Minibinder variants against a Ciceribacter beta-hydroxyacid dehydrogenase

The target is the 3-hydroxyisobutyrate dehydrogenase-like beta-hydroxyacid dehydrogenase from Ciceribacter.

Target sequence: MKIALVGFGDVGQAFATELLKWNHVSVAAFDTQFLGKGGWLWDHACAMGVQAVDCPSMSACGADVVISAVTADECEEAAMAAADCIMAGQYFFDLNSASPKTKQRAASHIECAGGLYVEGAIMAPVAERGLHVPILSGGAHAMVLATRLNPLGMSITPFSADIGRVSAAALCRNLLVEGLEALLDDCLAIARHAGVEKAVYQSLAEDFPSIDWAGLVHAMRPDSTENHPATTAEMLEAADMMDEFGYDGRLERALAFHRKCGTGGNIAQ

Starting minibinder: SSAALRAEVEELLKDMDADELRNVLKQVERYKKPFIGSVAATEPEALDPDSVKSMLDQIKMFWDVTQEFLNARLG

This is the structural model for those sequences.
Amino acid sequence: MKIALVGFGDVGQAFATELLKWNHVSVAAFDTQFLGKGGWLWDHACAMGVQAVDCPSMSACGADVVISAVTADECEEAAMAAADCIMAGQYFFDLNSASPKTKQRAASHIECAGGLYVEGAIMAPVAERGLHVPILSGGAHAMVLATRLNPLGMSITPFSADIGRVSAAALCRNLLVEGLEALLDDCLAIARHAGVEKAVYQSLAEDFPSIDWAGLVHAMRPDSTENHPATTAEMLEAADMMDEFGYDGRLERALAFHRKCGTGGNIAQ
Amino acid sequence: SSAALRAEVEELLKDMDADELRNVLKQVERYKKPFIGSVAATEPEALDPDSVKSMLDQIKMFWDVTQEFLNARLG
Repeated sequence: MKIALVGFGDVGQAFATELLKWNHVSVAAFDTQFLGKGGWLWDHACAMGVQAVDCPSMSACGADVVISAVTADECEEAAMAAADCIMAGQYFFDLNSASPKTKQRAASHIECAGGLYVEGAIMAPVAERGLHVPILSGGAHAMVLATRLNPLGMSITPFSADIGRVSAAALCRNLLVEGLEALLDDCLAIARHAGVEKAVYQSLAEDFPSIDWAGLVHAMRPDSTENHPATTAEMLEAADMMDEFGYDGRLERALAFHRKCGTGGNIAQ
Repeated sequence: SSAALRAEVEELLKDMDADELRNVLKQVERYKKPFIGSVAATEPEALDPDSVKSMLDQIKMFWDVTQEFLNARLG
């Protein structure tokens, strides 16, 4: 089986590490940092045994499955570039945290070229589980692709035949987590300045005894290995989703510019 | 369509041996798990019943085709 990775960041590298353990699996990758060849990321891909590709329009060539894990704001562009060389019967597995409508447009590009689009969402930090991270799949091909990839150690659960439901589930989860963390960061910074931080923790522990508030705050620290903040691009996609459903996305758009290290300066402007 | 999905499933399975087909049956059985109870549930938070029924019908077709291929391998 030939797998092409579009994007060679944390997700792409974690997946390549485990997929290359299979004798019958070959891995190719494209990343925008591969332009010009010989950069550190290119050399790292080659050292792993990944076939590095330096052209976005060739990113899908000859693969059985293309896995897209770029940034949320590059989701549709990556699909458009892959569509240039996608062939009938090739799967395009889109793991990007983009809005339902962005995923539907990406699906249209792939399917117009004769490819088989599958929507995906990573439901836990990749750093902890690598290839075994829980993934929801969506679309007409979600079950067939899950059955094809799960024997390689992936943990894909088919969720819906419709494109957009998987991305909605993931963006709603991320929005709630990021919103809670942003409020905790701000409120605890104020409580510390006012000398009432212990009283606030004690009150929260009484009302929500099953929540490890100190553990959540520790995991949010910028130097924590457990800190996995959403990107501005992902949070803007969540705000766009609010608009797509006819809700007011102003709160969600404000969260995209929150600084969790307590500086607050970018948001205050 | 149902016929297009059946053809895609047949293409997936055509070169699998009996052990591989048994593993597919195990996976397809697990795909029911998120949907079992949602059709029978009266809770407001249940998934859309028509969508759940459509998914369960597709899972059943996938199961039936895989079982046909397994039986053909076993003779």

All structures and binding outcomes here are computational predictions, and none has been measured.

The first mutant, V24H, is far inferior to the starting design by the score. Val24, on binder helix 2, rests against target Thr147. Histidine still reaches that threonine, but binder Phe62 loses contact with it, and binder Glu8 no longer packs against target His141. The larger, more polar ring probably disturbs a closely fitted patch, and the valine stays.

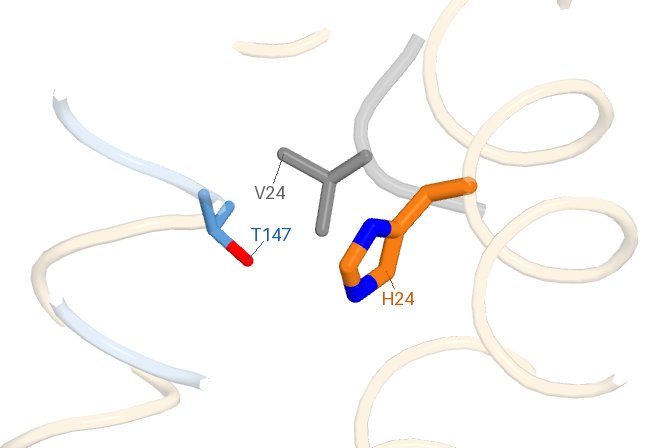
V24H beside target Thr147, with the old side chain in gray, the new one in orange and the target in blue. These views use one predicted model apiece and draw its polar contacts as dashes; a bond that most other predictions lack is treated as absent in the text.

Y31L+F62Y also scores as far inferior to the start. Binder Tyr31, on helix 2, lies against target Met143 and Pro158 and hydrogen bonds to both the side chain and backbone of Thr147. Binder Phe62, on helix 3, covers target Met143, Val144 and Thr147. Leucine cannot supply those hydrogen bonds, but the mutant has no reliable predicted placement, and the effects of the two replacements cannot be separated here.

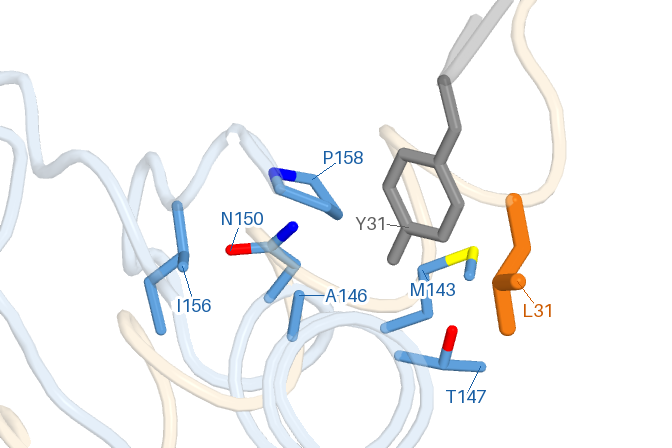
Y31L laid onto the earlier pose, near target Met143, Thr147 and Pro158.

With Q27R alone, the score is again far inferior. Gln27, on binder helix 2, only grazes target Ala146, Thr147, Asn150 and Pro151, and the arginine mutant cannot be positioned with confidence. There may be no room for a long, charged side chain, though such light contacts do not explain so large a loss.

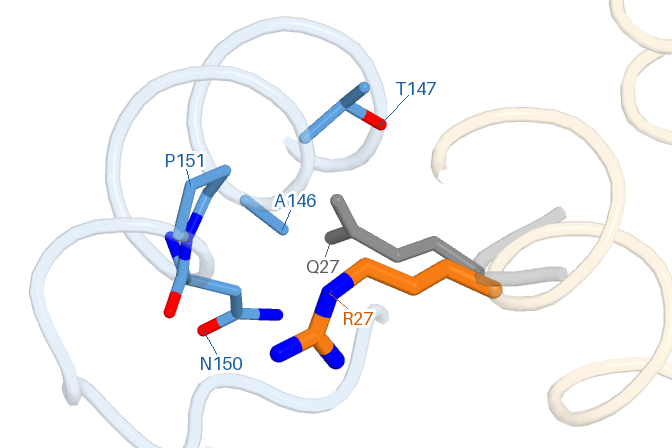
Q27R overlaid on the earlier pose, with target Ala146, Thr147, Asn150 and Pro151.

The double mutant L12R+M55R is far inferior to the start by the score. Leu12, on binder helix 1, touches target Val144, Thr147 and Arg148, while Met55, on binder helix 3, lies across target Met143, Ser160 and Ala161. The mutant yields no dependable pose. Putting charges into largely nonpolar packing, one of them near target Arg148, is a plausible cause, but either replacement could be responsible.

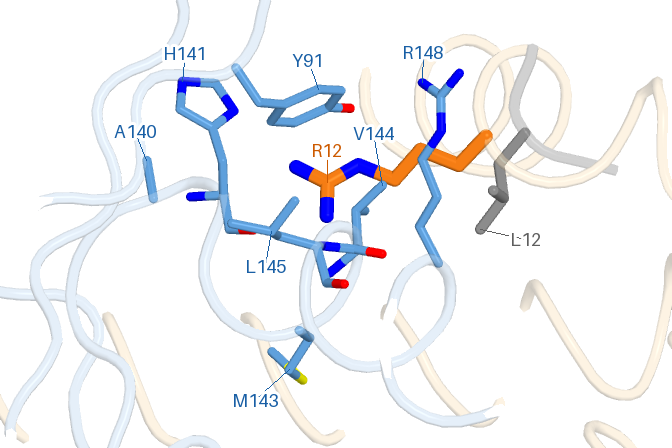
L12R placed on the earlier pose, near target His141, Val144 and Arg148.

L5F is superior to the start by the score. Leu5, on binder helix 1, scarcely reaches target Ala140 and Val144, whereas phenylalanine settles against Val144, probably extending the hydrophobic contact. Elsewhere, binder Gln27 gains a hydrogen bond to target Asn150, and binder Met55 reaches target Pro158. This becomes the best design so far, and L5F is carried forward.

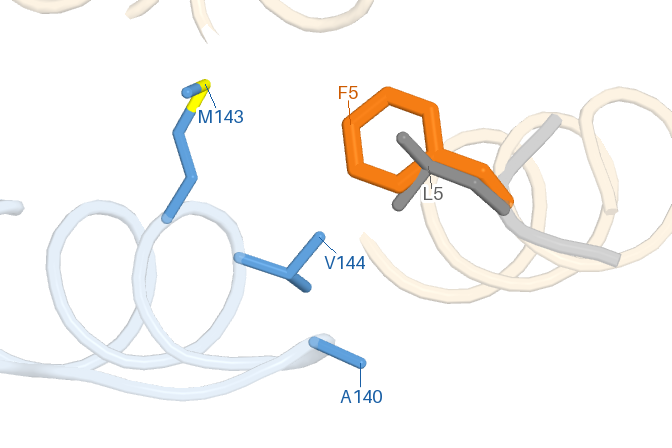
L5F with target Ala140, Met143 and Val144.

Against the L5F design, V9F+F62N scores as far inferior. Val9, on binder helix 1, only brushes target Val144, while binder Phe62 spans target Met143, Val144 and Thr147. The new contacts are unknown because the modelled complex is unreliable. A small, polar asparagine would be expected to cover that surface poorly, although added bulk at binder position 9 may also hurt.

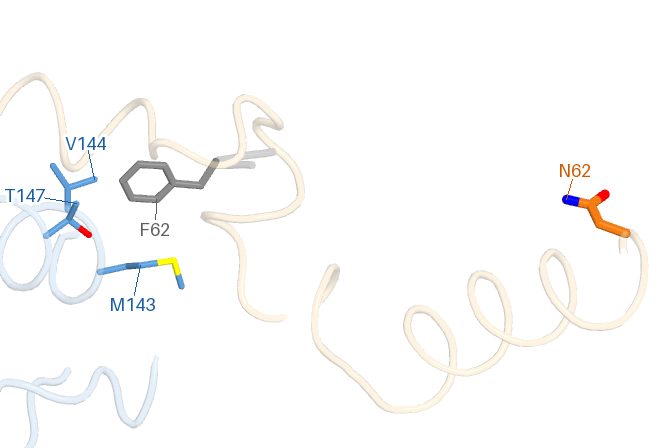
F62N superimposed on the earlier pose, facing target Met143, Val144 and Thr147.

F35I+S51N is about level with the best design so far by the score. Phe35, on binder helix 2, lightly touches target Pro158 and Phe159, and isoleucine makes no consistent contact. Ser51, on binder helix 3, skims target Ser160, Asp162 and Arg165, whereas asparagine packs against Ser160 and hydrogen bonds to it and to the Ala161 backbone. A gain may offset a loss, or both may matter little. Neither replacement is kept.

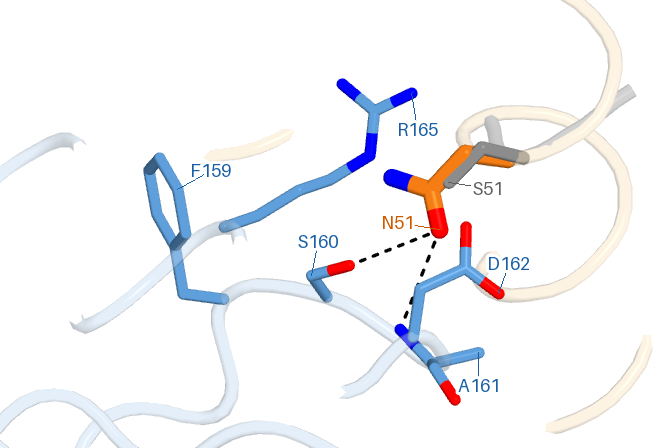
S51N beside target Ser160, Ala161, Asp162 and Arg165.

F62Y on its own is far inferior to the L5F design by the score. The binder's ring still meets target Met143 and Val144, and its new hydroxyl hydrogen bonds to Thr147. Binder Tyr31, however, loses both hydrogen bonds to that threonine and bonds instead to target Asn150, which binder Gln27 gives up. The added hydroxyl seems to displace a more favorable polar network, so a new hydrogen bond can be a net loss.

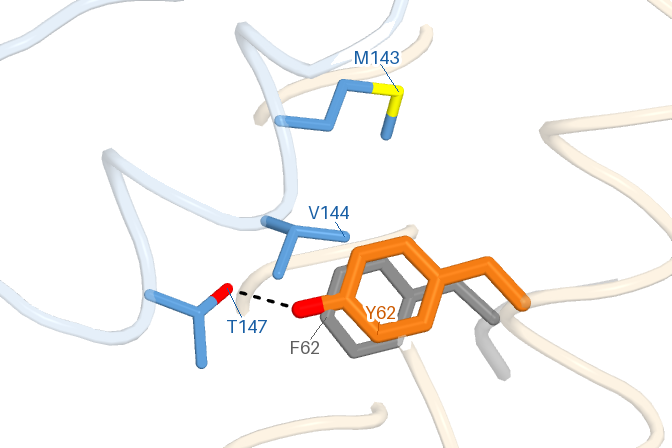
F62Y with target Met143, Val144 and Thr147.

The score puts Y31F+F62R far below the best design so far. Phenylalanine lacks the hydroxyl that binder Tyr31 offers target Thr147, and arginine brings a charge to where binder Phe62 covers target Met143 and Val144. Either could be costly, but no trustworthy pose emerges to show what happens.

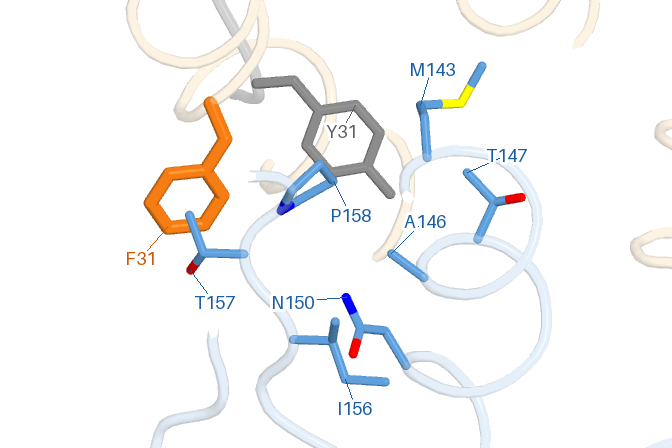
Y31F near target Met143, Thr147, Asn150 and Pro158.

L12F+Y31Q is far inferior by the score as well. The binder shifts on the target, so its Phe12 meets target Met1, His24 and Leu152 instead of Val144, Thr147 and Arg148. Binder Gln31 trades the tyrosine's contacts for packing and a hydrogen bond with target Asn150, and binder Gln27 loses its own bond there. The original pair appears to help hold the binder in register, though their shares are unresolved.

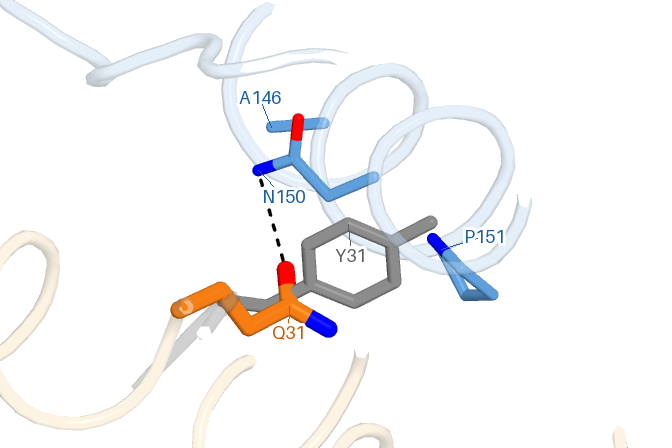
Y31Q with the old binder laid onto the new pose, near target Ala146, Asn150 and Pro151.

By the score, S51D is superior to the L5F design. Where the binder's serine made only glancing contact, aspartate packs against target Ser160, hydrogen bonds to it and to the Ala161 backbone, and forms a salt bridge with Arg165. Together these apparently outweigh the nearby negative charge of target Asp162. The best design so far now carries L5F+S51D.

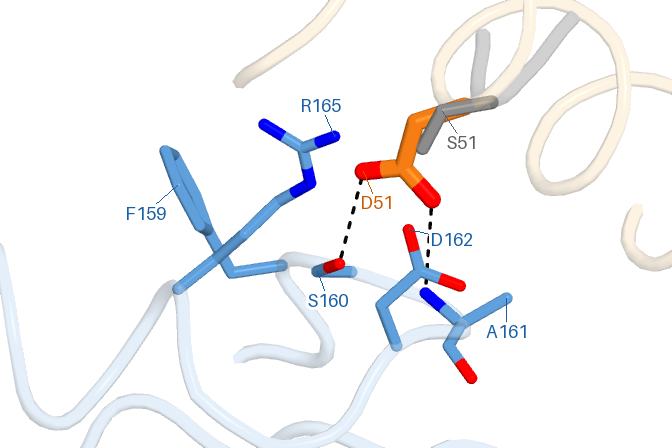
S51D among target Ser160, Ala161, Asp162 and Arg165.

Adding P34A+S54T gives a mutant that is superior by the score. On binder helix 2, alanine retains little of Pro34's contact with target Thr157. On binder helix 3, threonine, with its extra methyl group, packs against target Ala161, which Ser54 hardly reached. Binder Gln58 gains a hydrogen bond to the target Ala140 backbone and binder Asp51 now touches target Asp162, while binder Phe35 and Asp48 lose packing against target Phe159 and Arg165, respectively. Neither replacement can be credited alone, and both are carried forward.

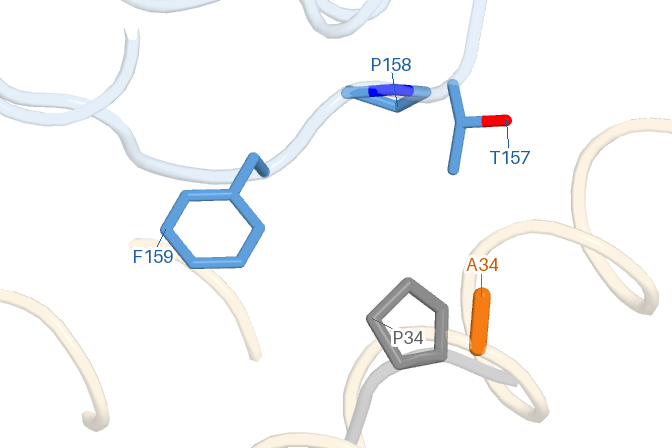
P34A beside target Thr157, Pro158 and Phe159.

D51N scores about the same as the best design so far. The binder's asparagine keeps the packing against target Ser160 and the bond to the Ala161 backbone. It loses the Ser160 hydrogen bond and the Arg165 salt bridge, but also avoids the like charge of Asp162. These changes may cancel, which suggests that the salt bridge is not essential. Binder Asp51 stays.

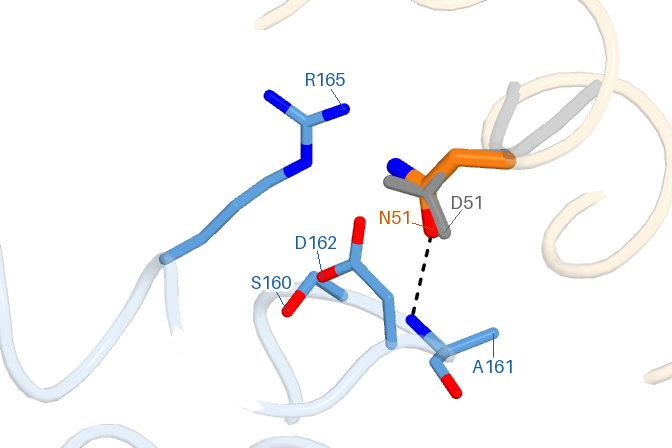
D51N with target Ser160, Ala161, Asp162 and Arg165.

Q58V is inferior by the score. Valine, on binder helix 3, preserves Gln58's contact with target Met143 but cannot hydrogen bond to the Ala140 backbone. Binder Met55 also loses contact with target Met143 and Phe159, as does binder Asp51 with target Asp162. Glutamine's reach and polar tip probably help seat this helix, and it is retained.

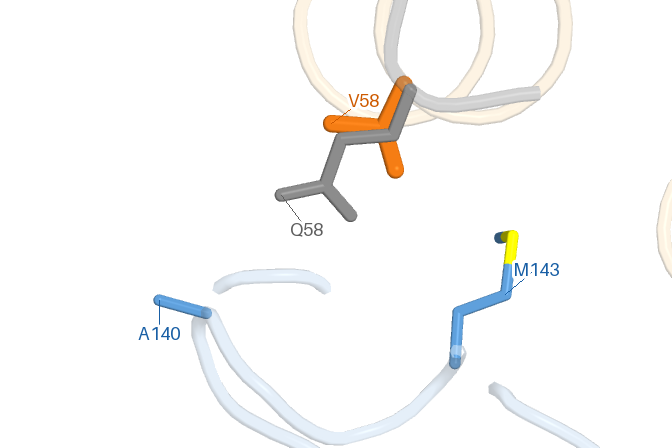
Q58V near target Ala140 and Met143.

The best design overall carries L5F+P34A+S51D+T54 in place of Ser54 (S54T). It is far superior to the start by the score, and its interface is predicted with confidence.

Final sequence: SSAAFRAEVEELLKDMDADELRNVLKQVERYKKAFIGSVAATEPEALDPDDVKTMLDQIKMFWDVTQEFLNARLG

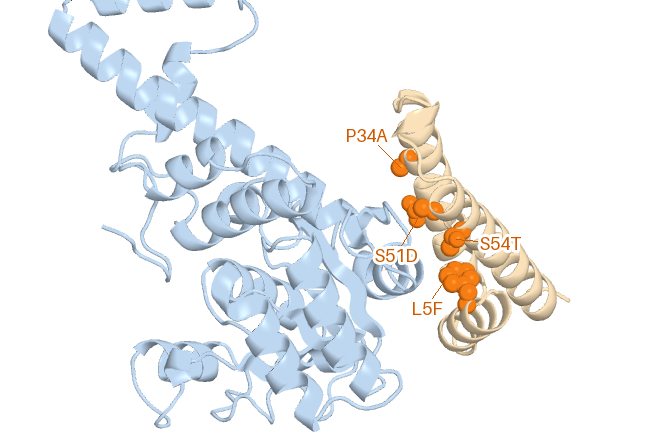
The final complex, with the target in pale blue, the binder in pale orange and the side chains that differ from the start as orange spheres.

The predictions favor a binder that covers target Met143, Val144 and Thr147 with well-fitted hydrophobic side chains, here Phe5, Leu12, Val24, Met55, Ile59 and Phe62. Around that core they favor precisely placed polar groups: binder Tyr31 bonding to target Thr147, and binder Gln58 to the target Ala140 backbone. Binder Gln27 adds a bond to target Asn150, and binder Glu8, which was never varied, bonds to target Tyr91 and His141. Facing the target's Ser160 and Ala161 loop, aspartate or asparagine at binder position 51 serves about equally, and binder Ala34 and Thr54 are favored as a pair.

The predictions disfavor histidine at binder position 24, arginine at 27, valine at 58 and even one added hydroxyl at 62. On the less direct evidence of double mutants, they also argue against replacing binder Tyr31 or putting charged or small polar side chains into the hydrophobic patch.